Engineer: Which surface of the target does this nanobody cover? The target is a cyclic-phosphate processing receiver domain-containing protein from Bacillales.

Target sequence: MSLNVFLDDARPCPAGFTAARNFAECILLLEEFEVNVLSLDHDLGENKTGYDVAQWLVNHTRWPNEVFLHSSSLASRDKMYQLLVRHAPGHVTVHPGPIS

Starting nanobody: DVQLQASGGGSVQAGGSLRLSCVASQNISLFYVRGWYRQVPGSQRERVALIFNDVTEYAGSVEGRFTISRDNAKNSIYLQMNNLKPEDSAVYYCRARSDREYWGQGTQVTVSS

The predicted pose of the binder on its target:
């Protein structure tokens, strides 16, 4: 059974999701578990961001099936979206905005 | 600097139950993915069960029969193994991982027909 991961340093995690509270936790979950849905915030309250997670995905083969972007910053979402959509494998769906 | 000690192995007949324990030498933060792996001589070590906080994942061959759990106050994880089969016979290792990984020395489980 695969995981749904919500990367956000502060917001409550949606039902059916596992929270990752920082960059290191998100990478650990992507490496160790099978991830179905990944929803990214940009600002994580640390020197790493959701953009760094997007770059990690581009450089590795451990993609979730779907990626959503729930950052409130349009500029940050667009940067992550453009990076991800350009490099995502064919079976991966990248959404430019949040779940629902 | 973290040492893991696995215990609780033994011999049982098919259909029996065992409970494995793995104790860490010091307090492990909630950031560790912890799990159980098993190895039969001549084969690669295979993942059996993982836990991160309250999230669990199991190998298909053990799902519904095995349950991983944790007790952070005791720096421990457990593997409850029910309805054991001869195919479950192996050395079982516990693992803890964050930016580094740590392995226990293993505990033998033998299931006879």
């Amino acid at each position: 059974m695969s995981l749904n991961v919500f990367l956000d340093d502060a917001r409550p995690c949606p039902a059916g999701f596992t929270a990752a509270r920082n960059f290191a936790e998100c990478i650990l979950l992507l490496e160790e578990f099978e991830v179905n849905v990944l929803s990214l915030d940009h600002d994580l309250g640390e020197n790493k961001t959701g953009y760094d997670v997007a770059q990690w995905l581009v450089n590795h083969t451990r993609w979730p099936n779907e990626v959503f972007l729930h950052s409130s910053s349009l500029a940050s979402r667009d940067k992550m979206y453009q990076l991800l959509v350009r490099h995502a494998p064919g079976h991966v769906t990248v959404h430019p905005g949040p779940i629902s | 600097d973290v040492q893991l000690q696995a215990s609780g192995g033994g011999s049982v007949q098919a259909g029996g139950s065992l409970r494995l324990s793995c104790v860490a030498s010091q307090n492990i933060s909630l950031f560790y993915v912890r799990g159980w792996y098993r190895q039969v001589p001549g084969s690669q070590r295979e993942r059996v069960a993982l836990i991160f906080n309250d999230v669990t994942e199991y190998a298909g061959s053990v799902e519904g029969r095995f349950t991983i759990s944790r007790d952070n106050a005791k720096n421990s994880i457990y593997l409850q193994m029910n309805n054991l089969k001869p195919e479950d016979s192996a050395v079982y290792y516990c693992r803890a991982r964050s930016d580094r990984e740590y392995w226990g020395q293993g505990t033998q489980v033998t299931v006879s027909s």

Analyst: It covers a helix and the neighboring loop and strands, where the target's hydrophobic L3, L28, L29 and F33 lie beside acidic E25, E31 and E32. Numbering runs sequentially along each chain, without an antibody scheme. Every structure and effect on binding here comes from computation, not experiment.

Engineer: The first step is F to Y at position 52, in CDR2. What does it do to the interaction?

Analyst: It is predicted to tighten it. The ring still lies against the target's E25, L29 and F33, and it now hydrogen bonds to E25, so the added hydroxyl plausibly helps. The binder's V55 also reaches target F33. Y52 is carried forward.

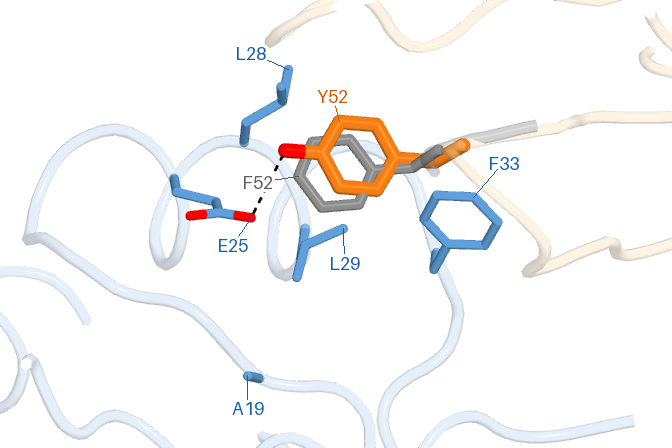
F to Y at position 52, with the old side chain gray, the new one orange, and target A19, E25, L28, L29 and F33 blue. The close-ups each come from a single predicted structure, whose polar contacts are dashed; the text goes by what most predictions agree on, which may be fewer bonds.

Engineer: What is the expected effect of L to E at position 50, R to S at 95 and S to G at 98?

Analyst: They are expected to diminish binding greatly, and no reliable pose emerges. Previously, L50 in CDR2 rests on target F33, while in CDR3, R95 forms a salt bridge with target E32 and S98 grazes target L28. Adding an acid and removing a base probably suits this acidic surface poorly, though no single substitution can be blamed.

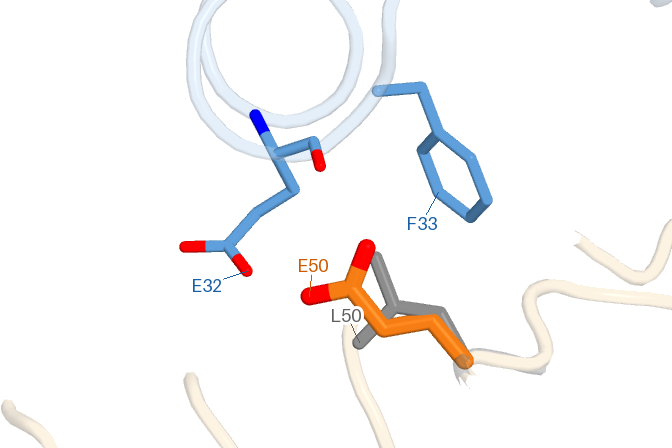
L to E at position 50, overlaid on the earlier pose, with target E32 and F33.

Engineer: Do V to Y at position 33, E to Q at 57 and R to H at 97 compromise binding relative to the best design so far?

Analyst: Yes, they compromise predicted binding. In CDR3, H97 still touches target L28 but lacks arginine's salt bridges to E31 and E32. Y33 in CDR1 loses valine's contact with target E32, while Q57 in CDR2 adds a hydrogen bond to the target's M1 backbone. The lost charge pairing may outweigh that gain.

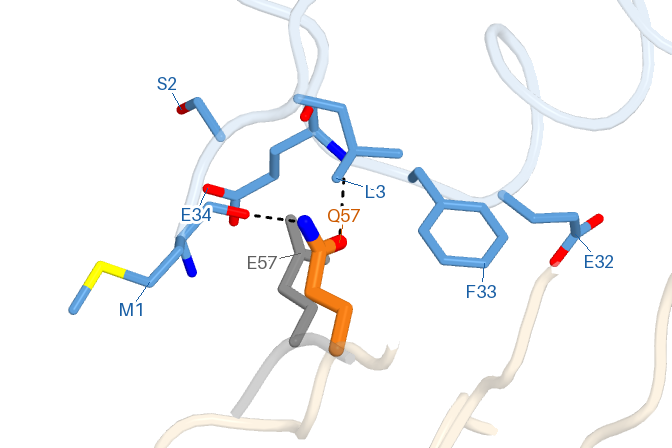
E to Q at position 57, with target M1, F33 and E34 among the residues shown.

Engineer: What does V to P at position 55 do to the interaction?

Analyst: It loosens the modelled interaction. This CDR2 valine touches the target's L3, T18 and F33, and proline keeps only L3 and T18. The binder's Y52 also trades packing against target E25 for T18. Either shift could contribute, and valine stays.

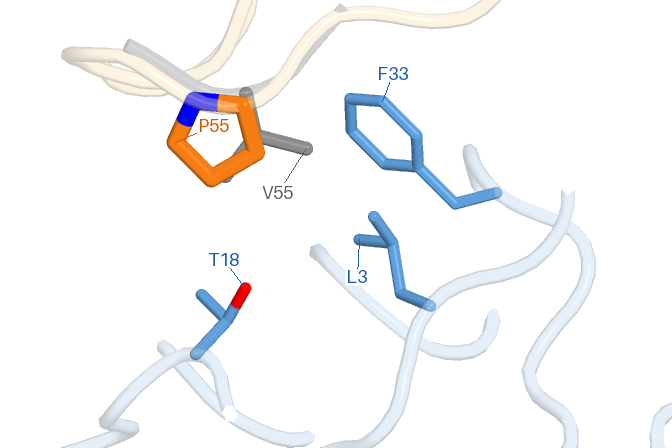
V to P at position 55, with target L3, T18 and F33.

Engineer: Briefly, what should R to N at position 97 do?

Analyst: It is expected to diminish binding sharply. Arginine lies along target L28 and pairs with E31 and E32, whereas the variant cannot be placed with confidence. Short, neutral asparagine presumably lacks both the reach and the charge for that job.

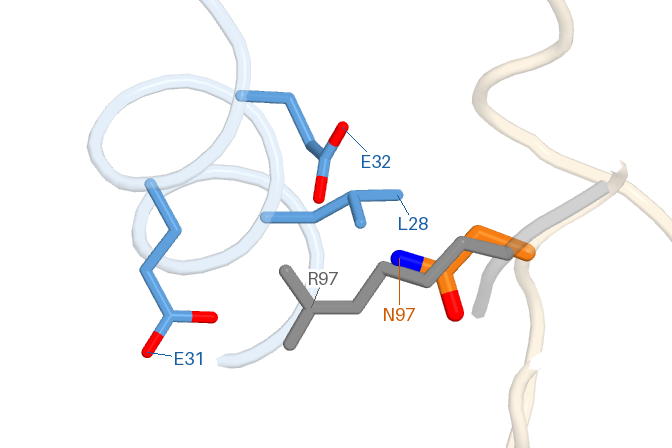
R to N at position 97, overlaid on the earlier pose, with target L28, E31 and E32.

Engineer: Is binding compromised by F to V at position 31, Y to R at 52 and E to Y at 57?

Analyst: Yes, severely, in the prediction. V31 in CDR1 gives up phenylalanine's contact with target E25. R52 forms a salt bridge to that glutamate but loses target L29, and Y57 lies against target F33 and E34 without the earlier hydrogen bond to the E34 backbone. A new charge pair apparently cannot make up for those losses.

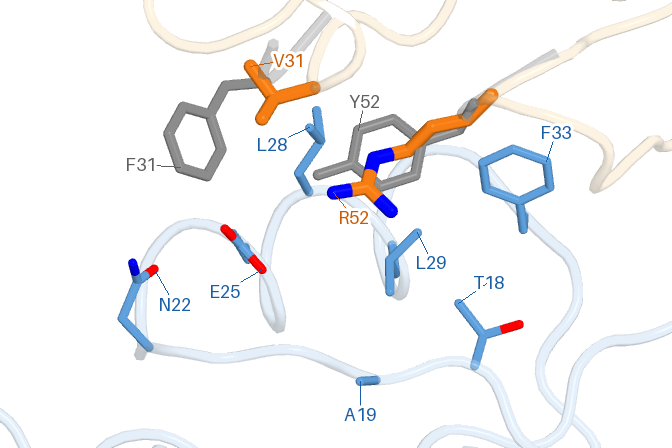
Y to R at position 52 and F to V at 31, with target residues including E25, L28, L29 and F33.

Engineer: How does the interaction respond to V to L at position 55, R to L at 97 and S to Y at 98?

Analyst: It is predicted to loosen greatly, leaving no trustworthy pose. Leucine cannot replace R97's salt bridges to target E31 and E32. That is a likely cause, although the bulkier residues at binder positions 55 and 98 may add to it.

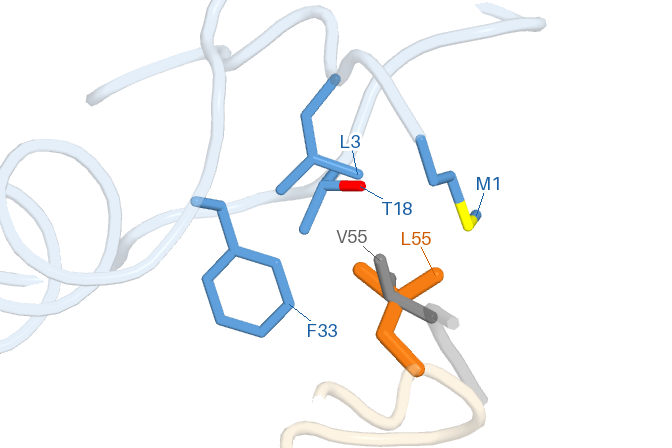
V to L at position 55, with target M1, L3, T18 and F33.

Engineer: What is the expected effect of V to M at position 55?

Analyst: It is expected to diminish binding. Methionine retains target L3 but loses T18 and F33, suggesting that a long, flexible chain fits here less well than compact valine.

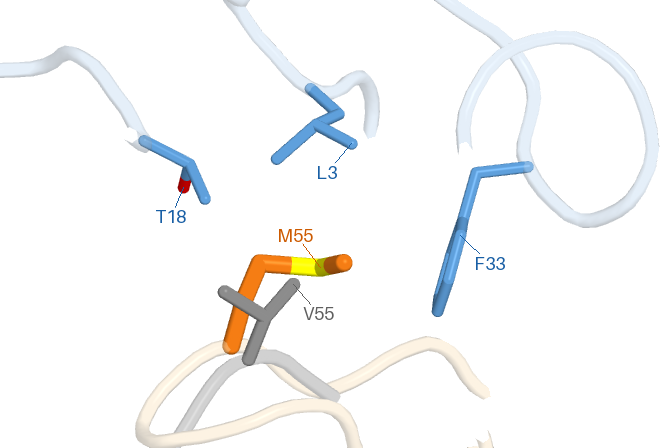
V to M at position 55, with target L3, T18 and F33.

Engineer: Do L to N at position 50, Y to I at 52 and R to N at 97 compromise binding?

Analyst: Yes, computed binding is weaker, and the nanobody sits differently. N50 leaves target F33 to hydrogen bond with E25, I52 touches target E25, L28 and L29, and N97 bonds to the target's A19 backbone instead of pairing with E31 and E32. The rearrangement may explain why this costs less than N97 alone.

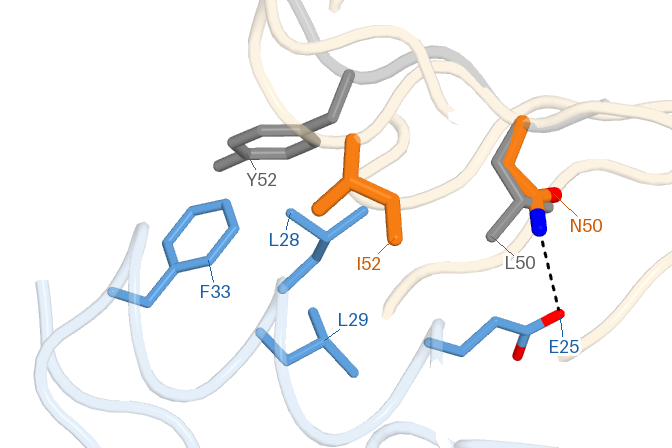
Y to I at position 52 and L to N at 50, the old binder overlaid on the new pose, with target E25, L28, L29 and F33.

Engineer: What do F to K at position 31, N to D at 53 and E to Q at 57 do to the interaction?

Analyst: They tighten it in the model, and all are kept. Q57 removes a negative charge beside target E34, keeps the bond to that backbone and adds one to the M1 backbone. K31 touches target E25 as phenylalanine does, now with a complementary charge, while binder position 53 makes no stable contact either way. The binder's Y52 exchanges target E25, hydrogen bond included, for T18, and V55 loses target F33. Better charge matching is a reasonable reading, but Q57 also appears in an earlier losing combination and is never isolated.

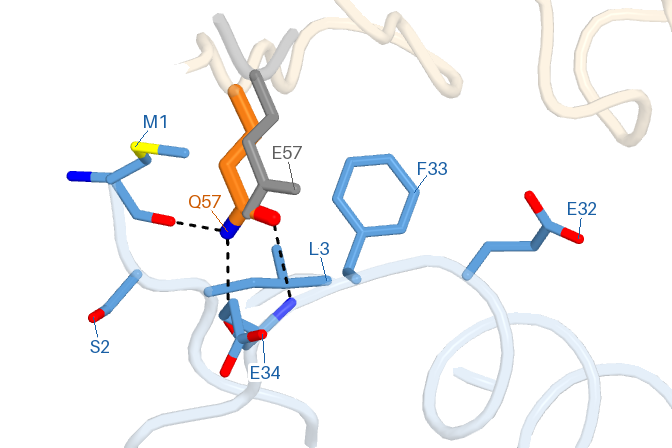
E to Q at position 57, with target M1, S2, L3, E32, F33 and E34.

Engineer: What effect is expected from Q to N at position 57?

Analyst: Essentially no effect on binding is expected. The shorter amide keeps the target's M1 backbone and F33 but lets go of E34, and framework R47 loses its hydrogen bond to the target's E32 backbone. Those losses seem tolerable here. Q57 stays.

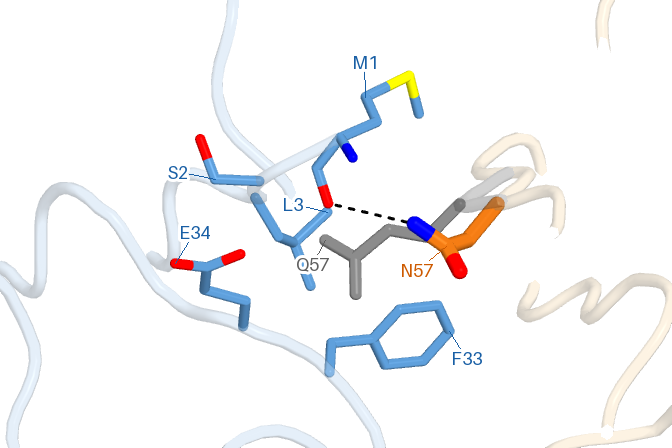
Q to N at position 57, with target M1, S2, L3, F33 and E34.

Engineer: Does D to T at position 54 compromise binding?

Analyst: No, it is predicted to roughly match the best design so far. Neither residue at this CDR2 position makes lasting contact with the target, which fits the result. D54 is retained.

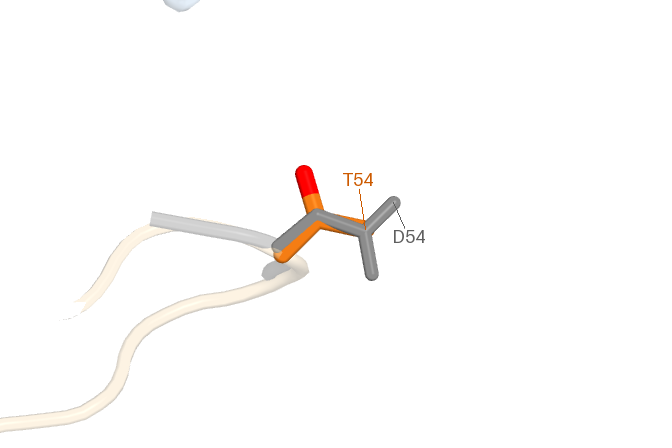
D to T at position 54, with no target residue near enough to draw.

Engineer: What happens to the interaction with Y to W at position 32, V to P at 55 and S to K at 98?

Analyst: It is predicted to tighten, and all three are carried forward. The contacts don't explain why. Binder position 32 in CDR1 has no stable contact before or after, P55 touches target L3 and T18 just as valine does, and K98, like serine, only brushes target L28. Proline alone is unfavorable in the earlier step, but by now valine has no contact with target F33 to lose, so proline may simply cost less.

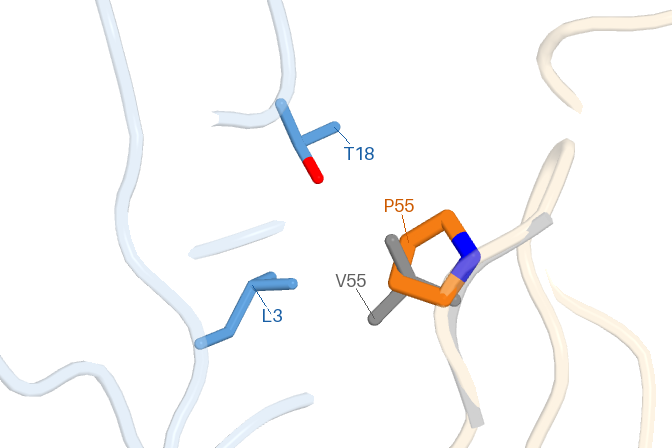
V to P at position 55, with target L3 and T18.

Engineer: What should I expect from Y to K at position 52, R to I at 95 and K to R at 98?

Analyst: Binding is expected to fall steeply, with no dependable pose. The step removes both the Y52 ring, which covers target T18, L29 and F33, and the R95 charge that pairs with target E32. Either loss could be responsible.

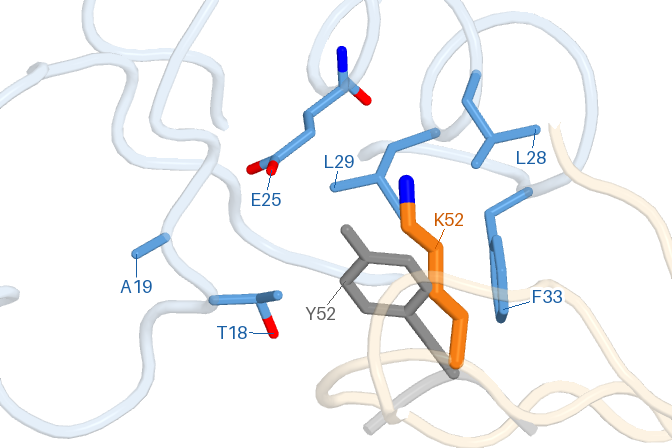
Y to K at position 52, overlaid on the earlier pose, with target residues including T18, L29 and F33.

Engineer: Do Y to T at position 52, R to N at 97 and K to Q at 98 compromise binding?

Analyst: Yes, predicted binding suffers heavily, and the placement is uncertain. Losing R97's salt bridges to target E31 and E32 may be enough, given the result for N97 alone. Threonine is also probably too small to cover target L29 and F33 as tyrosine does.

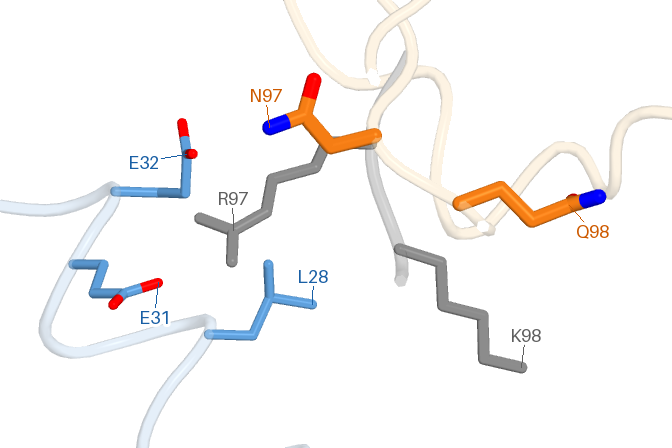
R to N at position 97 and K to Q at 98, overlaid on the earlier pose, with target L28, E31 and E32.

Engineer: What does R to D at position 100 do to the interaction?

Analyst: It loosens the computed interaction drastically, and no convincing pose remains. R100 in CDR3 has no persistent target contact, so contacts offer no explanation. Reversing its charge might repel the acidic target or disturb the loop.

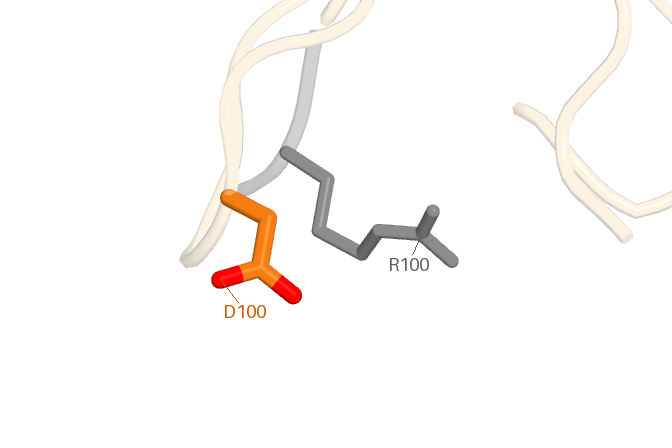
R to D at position 100, with no target residue near enough to draw.

Engineer: What is the expected effect of R to K at position 95?

Analyst: Binding is expected to stay about the same. Lysine preserves the salt bridge with target E32, suggesting that positive charge matters more here than arginine's shape. The binder's Q57 loses its packing against target M1 at no evident cost. R95 stays.

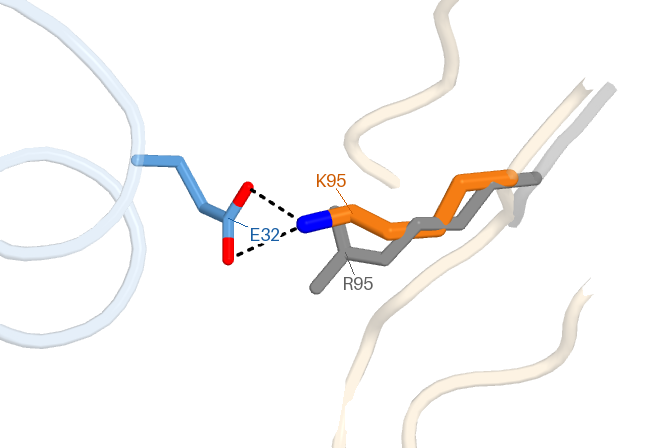
R to K at position 95, with target E32.

Engineer: Do K to Q at position 31, L to F at 50 and T to N at 56 compromise binding?

Analyst: Yes, modelled binding is far weaker, and the complex has no reliable arrangement. Beforehand, K31 touches target E25, L50 rests on target F33, and T56 in CDR2 skims target M1 and F33. Phenylalanine might crowd that spot, and glutamine removes a positive charge, but their effects cannot be separated.

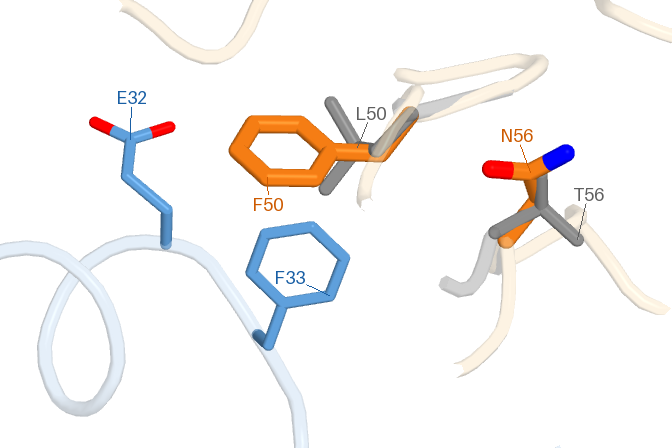
L to F at position 50 and T to N at 56, overlaid on the earlier pose, with target E32 and F33.

Engineer: Which design comes out best overall?

Analyst: The one combining F to K at position 31, Y to W at 32, F to Y at 52, N to D at 53, V to P at 55, E to Q at 57 and S to K at 98. It is predicted to bind far better than the start, with a confidently modelled interface.

Final sequence: DVQLQASGGGSVQAGGSLRLSCVASQNISLKWVRGWYRQVPGSQRERVALIYDDPTQYAGSVEGRFTISRDNAKNSIYLQMNNLKPEDSAVYYCRARKDREYWGQGTQVTVSS

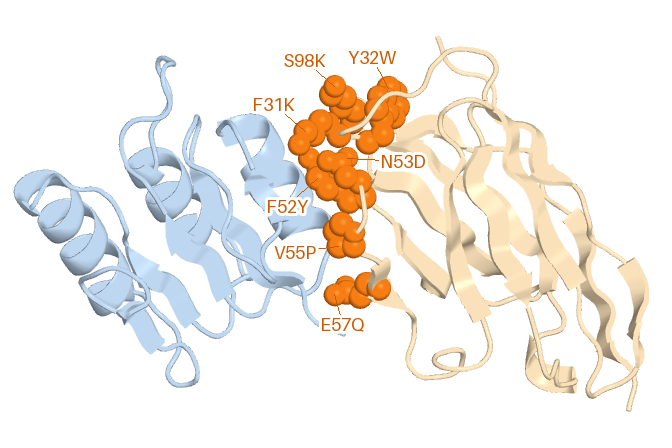
The final complex, with the target pale blue, the binder pale orange and side chains that differ from the start as orange spheres.

Engineer: So what does this target want from a binder?

Analyst: The predictions favor positive charge facing the target's E31 and E32: arginine at binder position 97, and arginine or lysine at 95. They also favor covering the target's L28, L29 and F33 with the binder's V33, L50 and an aromatic ring at 52, where tyrosine does better than phenylalanine. Near target L3 and T18, a compact residue suits binder position 55, either valine or, in the later context, proline. At binder position 57, glutamine and asparagine serve about equally against the target's M1 backbone, though the case for an amide there, like that for K31, V33 and L50, rests on combined substitutions.

The predictions argue against neutral residues at binder positions 95 and 97, losing the ring at 52, a long chain at 55, and aspartate in place of R100, even though that arginine has no stable contact with the target.